Shaping a minibinder against ribosomal protein uL16c

The surface this binder covered on uL16c, a large ribosomal subunit protein from flowering plants, had two chemically different parts. One was a helix lined with charged side chains, mostly arginines. The other was a set of strands and loops offering greasy groups, including a phenylalanine and a tryptophan. Every structure and binding outcome described here was computed, not measured.

The target sequence: MLSPKRTRFRKQHRGRMKGKSGRGNSICFGRYALQVLEPAWITARQIEAGRRAMTRYARRGGKIWVRIFPDKPVTMRPTETRMGSGKGSPEYWVAVVKPGRILYEMSGVSETIARAAISIAASKMPIRSQFLRLEI

The starting design, a helical minibinder of 84 residues: HHHMTPEERKEDEKERHKIRREMWFYMMKALQENDFSDETMERFWNRFLDIVSNAKDAKELMEEYEKFKEEMQKAIEELKAAQQ

In silico complex, binder last:
């Protein structure tokens, strides 16, 4: 019922904030991937923007896998901090990622096309990320 | 208004989390496998956000998800018919 002490809880679990992601940090489905290098909250809108950009490159037989799920609701804070009609905004949803998390995977296209597609998807992200290629 | 105990709220949130996750990956797969227009993709995206943000509990969310699947299947059929 009562919310736990968030400040103390957070301090006591600080070690997890420094760790690499324990899940979703390896390519599993495709040959190419986008991997984050920094922790972030990635909004559902950002995820969709990246997916749509990559989908256009994949129309020629490529496949895309979205590896994250925006499972955390965030109450949208109106720009009015204390101003009059504090009307509720639609909730945003975010995926919480740690360094190493794979965001997308791609296959069925050349490396040149994959790099272009993934570069555009990376530009939609709020943090640094890198192109990965599965080594064979 | 809401009369859930904290325990009931936690259970409901867990179930809604599972439903949202299933719905998310269903939508991602459907959008990847079908060559919808940008307008159609945006419509389903907005529909998804509306459903996950406004359902009051897991039962309502599941009902809306079933409707979402029906809407998606109909859009897929319309897409295929247009390709004839």

On the binder's first helix, R20, R21 and W24 gathered around target F69, while M28 and Q32 lay against target V66 and I64. On its second helix, V52 and S53 met target W93, W45 covered target A44 and E48, and E42 formed a salt bridge with target R52. Each mutant was made from the running best, initially this design, and compared with it.

The first mutant, R21F+F36W, gave a large predicted loss. Binder R21 had rested against target F69, and F36, in a binder loop, had only grazed target R59. With an aromatic ring at the first position and a bigger ring at the second, the binder could not be placed reliably on the target. The pair did not reveal which swap was responsible, and neither was kept.

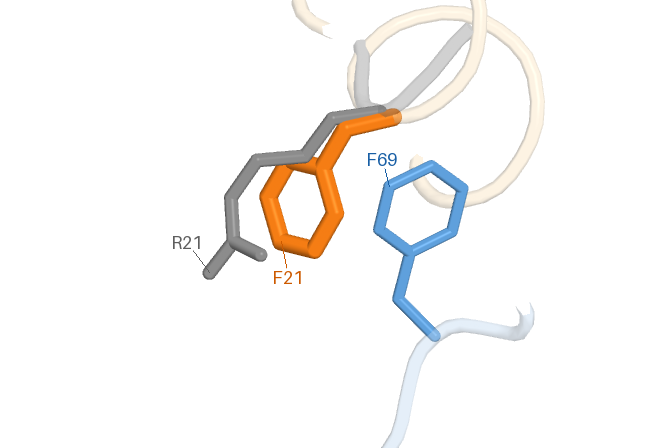
R21F near target F69, with the mutant laid onto the earlier design's pose; the old side chain is gray, the new one orange and target residues blue. Dashes in these pictures mark polar contacts in a single prediction; only those that persist from model to model count as bonds in the text.

With H17R+F36Q, predicted binding was reduced. Binder H17 had leaned on target D71 and hydrogen bonded to it. Arginine can pair with aspartate in principle, but its reach and geometry differ from histidine's, and no dependable binding arrangement emerged to show such a pairing. The polar glutamine in the binder's loop may also have contributed.

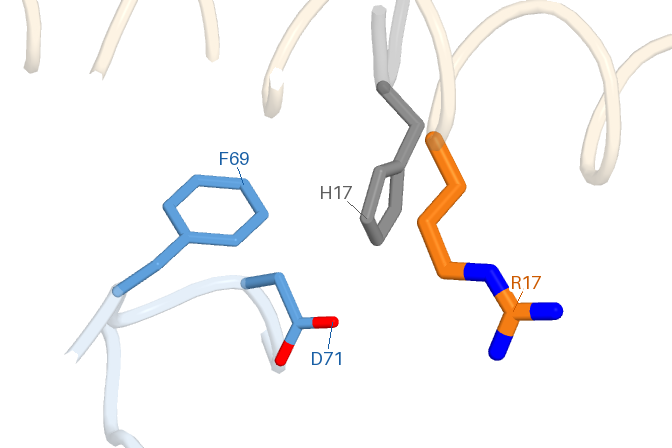
H17R on the binder, with target F69 and D71.

R21Y, on its own, made predicted affinity much lower. Tyrosine might seem a natural partner for the ring of target F69, yet putting it in place of arginine left the binder's position uncertain. The site may have needed the flexibility or positive charge that arginine had supplied.

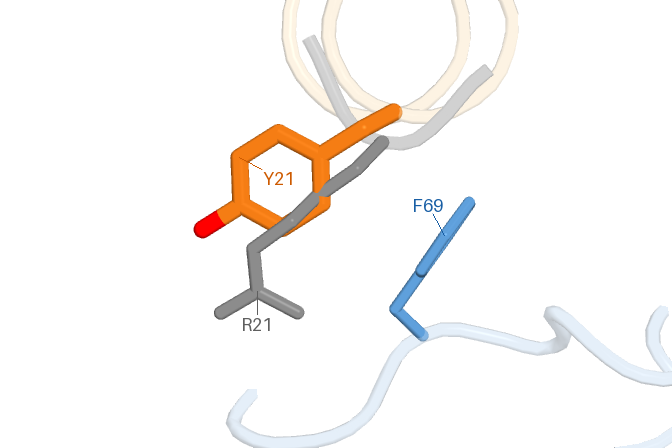
R21Y on the binder, beside target F69.

R21F alone was predicted to be very harmful, too. Again there was no trustworthy pose, so the damage did not require F36W or tyrosine's hydroxyl group. Both rings had fared badly where a long, pliable chain had met target F69. The starting design remained the running best.

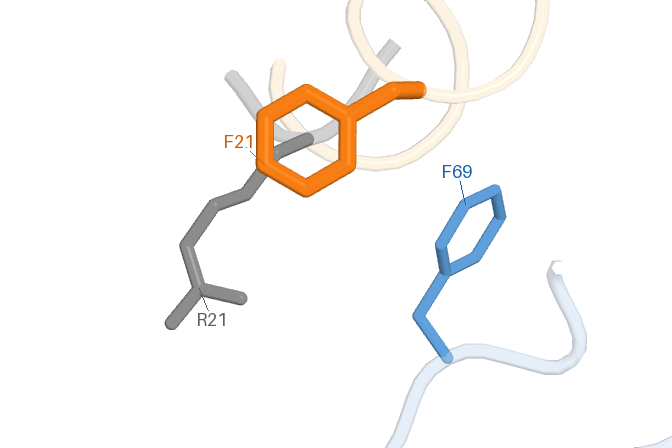
The single swap R21F, with target F69.

R21K+F48Y produced a large predicted gain. Binder K21 lay against target F69 as arginine had, preserving a flexible hydrocarbon stem with a positive tip. Binder F48 had made no consistent target contact, whereas Y48 just brushed the same target ring. Either a slimmer side chain at 21 or the added hydroxyl at 48 could have improved the fit, and their effects could not be separated. Both swaps entered the running best.

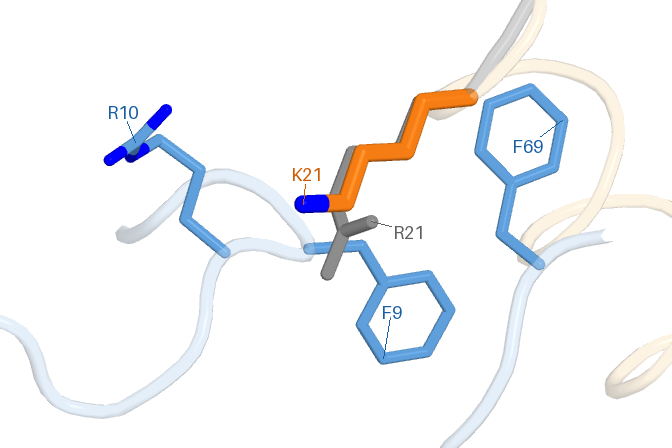
R21K with target F9, R10 and F69, the old binder laid onto the new pose.

With K21W+S53L, the modelled interface deteriorated sharply. Beforehand, binder K21 had contacted target F69, and binder S53 had sat against target P90 while hydrogen bonding to target W93. Afterwards, no pose was reliable. Another ring at binder position 21 fitted the earlier pattern, though leucine's inability to make serine's side-chain hydrogen bond offered a second explanation.

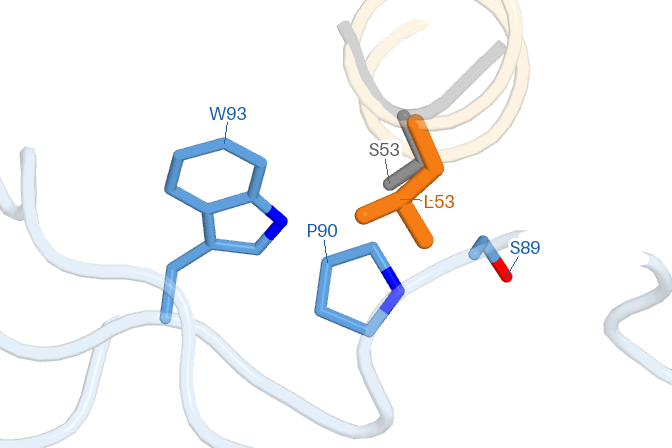
S53L with target S89, P90 and W93, the mutant laid onto the earlier design's pose.

For L31Q+V52I, predicted binding was greatly reduced. Binder L31 had skimmed target E48 and R51, and Q31 settled against that arginine, while binder I52 kept valine's contact with target W93. Binder M28 and Q32 even gained contacts with target R51 and K63, and binder D35 formed a salt bridge with target R59. These contacts did not explain the loss, and both swaps were dropped.

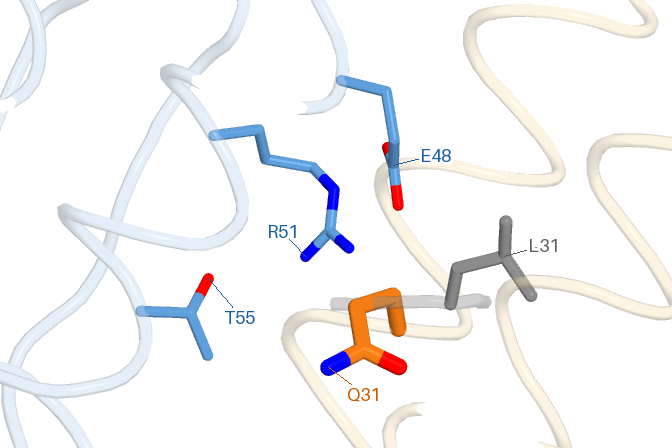
L31Q on the binder, with target E48, R51 and T55.

K29E improved predicted binding and was carried forward. Neither lysine nor glutamate at this binder position held a lasting contact with the target, but nearby binder M28 and L31 now both pressed against target R51. The benefit therefore appeared indirect. Exchanging a positive charge for a negative one may have suited a target so rich in arginine and lysine, or subtly changed how the helix sat.

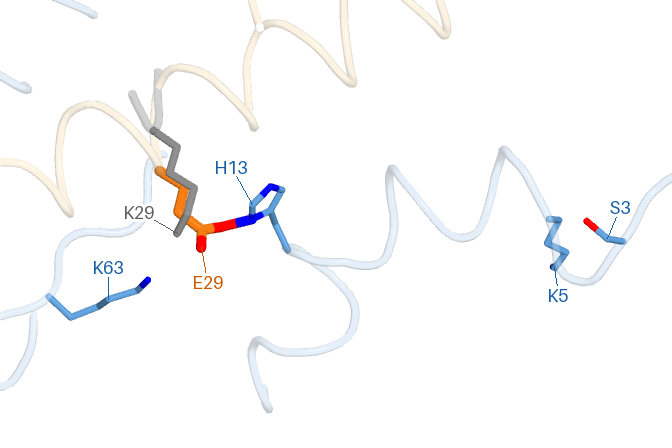
K29E on the binder, with target S3, K5, H13 and K63.

K18Q+S53Y brought a large predicted loss. Binder position 18 went from no regular contact to a glancing one with target R16. At binder position 53, tyrosine gave up serine's contact with target P90 and its hydrogen bond to target W93, only grazing target E91 and W93 in return. Binder L31 also came away from target R51. A bulky ring probably fitted the serine's site poorly, although K18Q could have shared the blame.

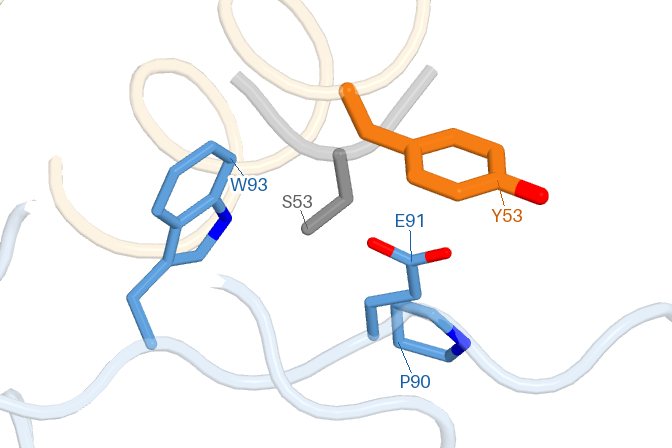
S53Y on the binder, with target P90, E91 and W93.

For R20M+S53L, predicted affinity was also far lower. Binder R20 had spanned target F69 and W93; methionine touched target D71 and W93 but left F69. Binder L53 still lay against target P90 and W93, without the hydrogen bond. Both greasier side chains thus stayed in the interface, suggesting that contact alone could not replace the particular interactions lost.

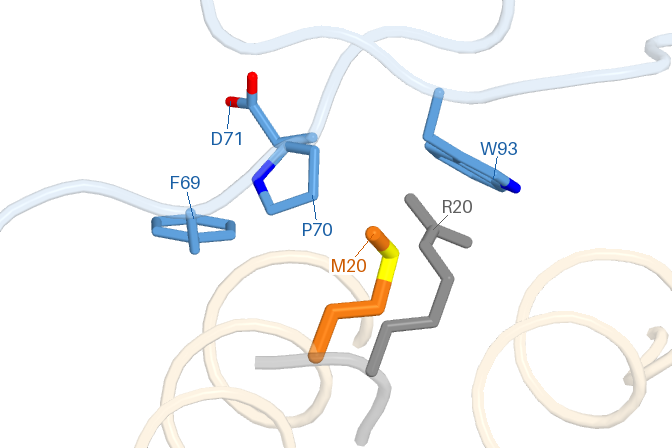
R20M on the binder, with target F69, P70, D71 and W93.

R20K+E42W was predicted to be strongly harmful. In the running best, binder E42 formed salt bridges with target R45 and R52, which an uncharged tryptophan could not reproduce. Lysine kept the charge of binder R20 but lacked its flat guanidinium end, a group well suited to lying against rings such as target F69 and W93. The mutant had no credible placement in which to check either idea.

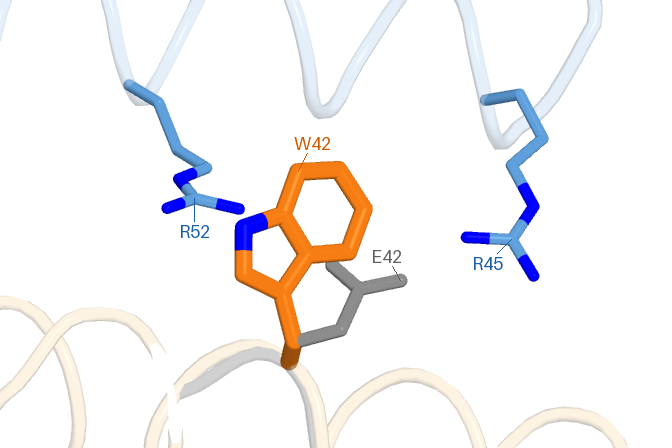
E42W with target R45 and R52, the mutant laid onto the earlier design's pose.

With K18Q+E42Q, predicted binding was again much reduced, and the pose was unresolved. Glutamine is nearly the shape of glutamate but has no negative charge to offer target R45 and R52. Since binder K18 had no stable partner on the target, the missing salt bridges were the likelier cause. Still, K18Q had now appeared in two poor mutants and could not be cleared.

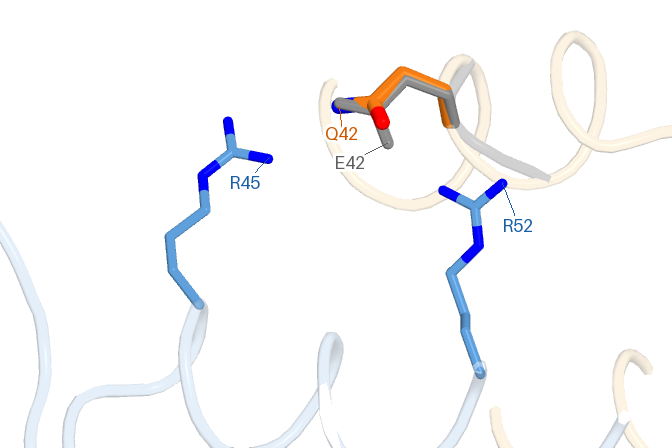
E42Q with target R45 and R52, the mutant laid onto the earlier design's pose.

The single swap F25L caused a large predicted loss. Binder F25 had nestled against target F69, whereas leucine made no sustained target contact. A hydrogen bond from binder N46 to target R45 disappeared as well. Being hydrophobic was apparently not enough here, and the ring's reach or flat face probably mattered, just one helical turn from where rings had done so poorly.

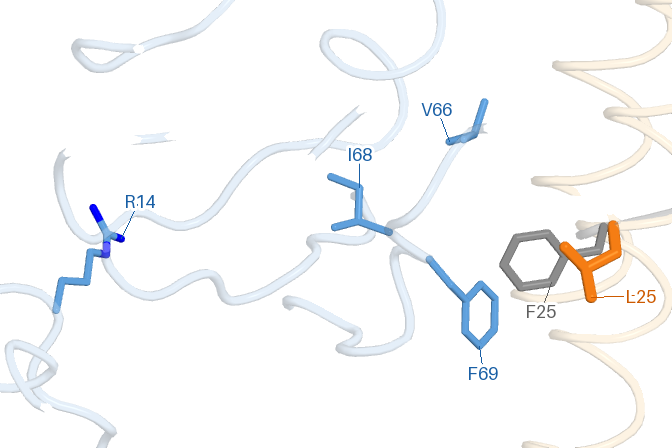
F25L on the binder, with target R14, V66, I68 and F69.

K18W+K21L lowered predicted affinity. Binder W18 reached target R10 and R14, where lysine had had no firm contact, and binder L21 touched target H13 as well as F69. Other links to the target's N-terminal stretch appeared: binder E15 made a salt bridge with target R10, and binder E22 and F25 met target F9 and H13. However, binder F25 left target F69, and binder D38 lost its salt bridge with target R52. The new contacts seemed a poor trade for the old, and the running best stayed as it had been since K29E.

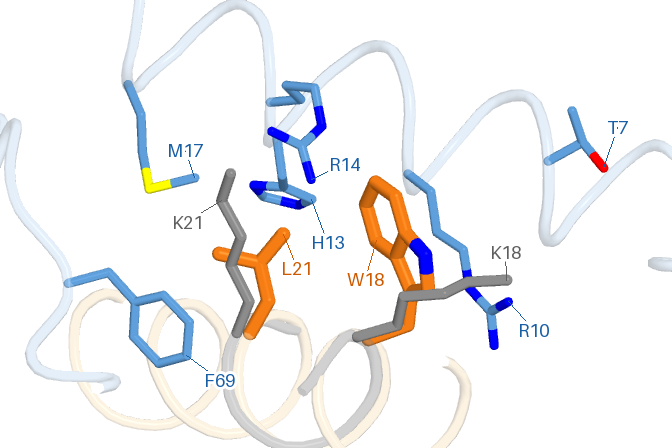
K21L and K18W on the binder, with target T7, R10, H13, R14, M17 and F69.

R20Y+V52L made the modelled interface deteriorate badly. Binder Y20 still touched target F69 and W93, and binder L52 still met target W93, but the binder moved on the target, and its M28 and L31 both parted from target R51. The bulkier side chains may have kept their own partners only by displacing the rest of the interface. Neither was kept.

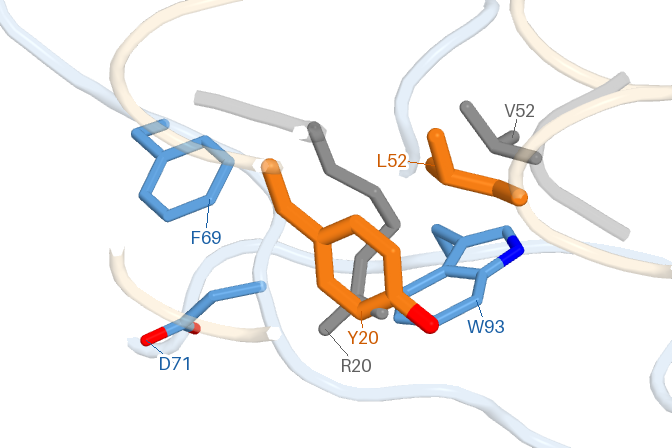
R20Y and V52L on the binder, with target F69, D71 and W93.

With L31F+W45L, the modelled interface improved. Binder F31 lay against both target E48 and R51, where leucine had engaged only R51. Binder W45 had covered target A44 and E48 and hydrogen bonded to the latter; the smaller L45 gave up that bond and contacted target R45 and E48. Around them, binder W24 reached target A44, binder M41 met target R52 and binder L49 met target R45, although binder M28 lost target R51. Adding bulk in one place and removing it in another may have seated the binder better on the target helix, whose charged side chains also offer greasy stems. Neither swap could be credited alone, and both were kept.

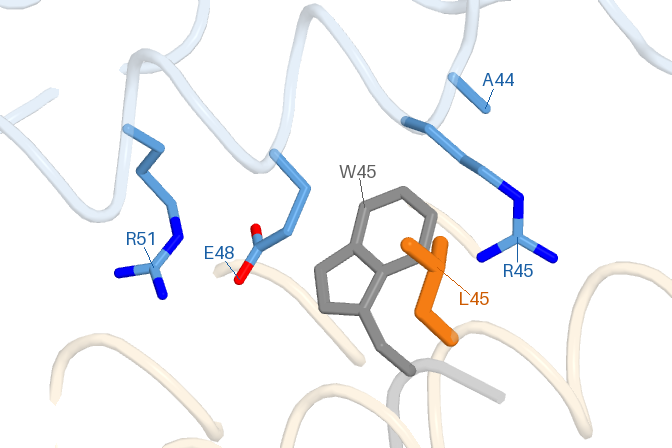
W45L on the binder, with target A44, R45, E48 and R51.

F25Y+Y26F left predicted binding essentially unchanged. Binder Y25 rested on target F69 as phenylalanine had, consistent with a ring being what that position needed. Binder position 26 had no regular target partner before or after. A salt bridge from binder D38 to target R56 appeared without a clear benefit, and the swaps were not carried forward.

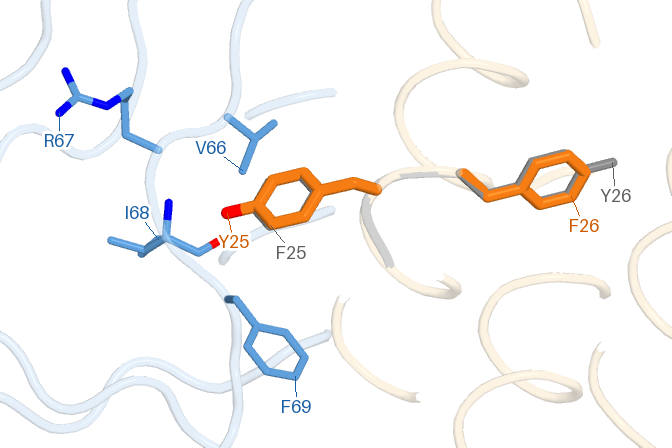
F25Y and Y26F with target V66, R67, I68 and F69, the old binder laid onto the new pose.

The best design overall was R21K+K29E+L31F+W45L+F48Y, with a confidently modelled interface and a large predicted gain over the start.

Its sequence: HHHMTPEERKEDEKERHKIRKEMWFYMMEAFQENDFSDETMERFLNRYLDIVSNAKDAKELMEEYEKFKEEMQKAIEELKAAQQ

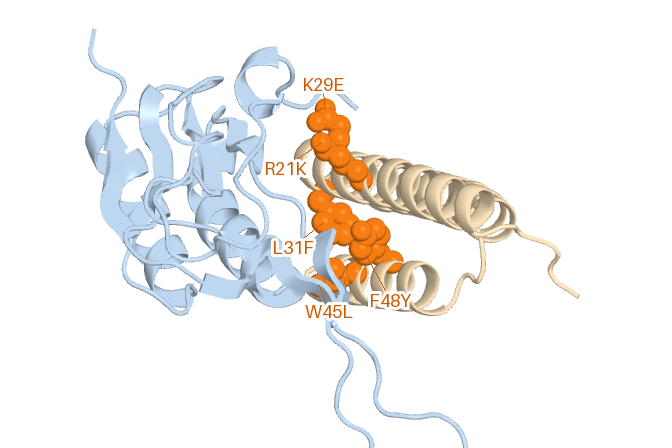
The whole final complex, with the target pale blue, the binder pale orange and the side chains that differ from the start as orange spheres.

The predictions favored a binder that surrounded target F69 with specific shapes: arginine at binder position 20, a flexible, positively charged chain at 21 and an aromatic ring at 25. Binder W24, never varied, sat among them and hydrogen bonded to the backbone of target I68. Beside target W93, they favored the small V52 and hydrogen-bonding S53. Against the target's arginine-rich helix, they favored greasy side chains, F31 and L45 together, alongside the acidic E42, with another acid at binder position 29 helping without direct contact.

The clearest things to avoid were a ring at binder position 21 and leucine in place of the ring at 25. Replacing R20, neutralizing E42 and enlarging positions 52 or 53 also went with large predicted losses, though each was tested only alongside another swap.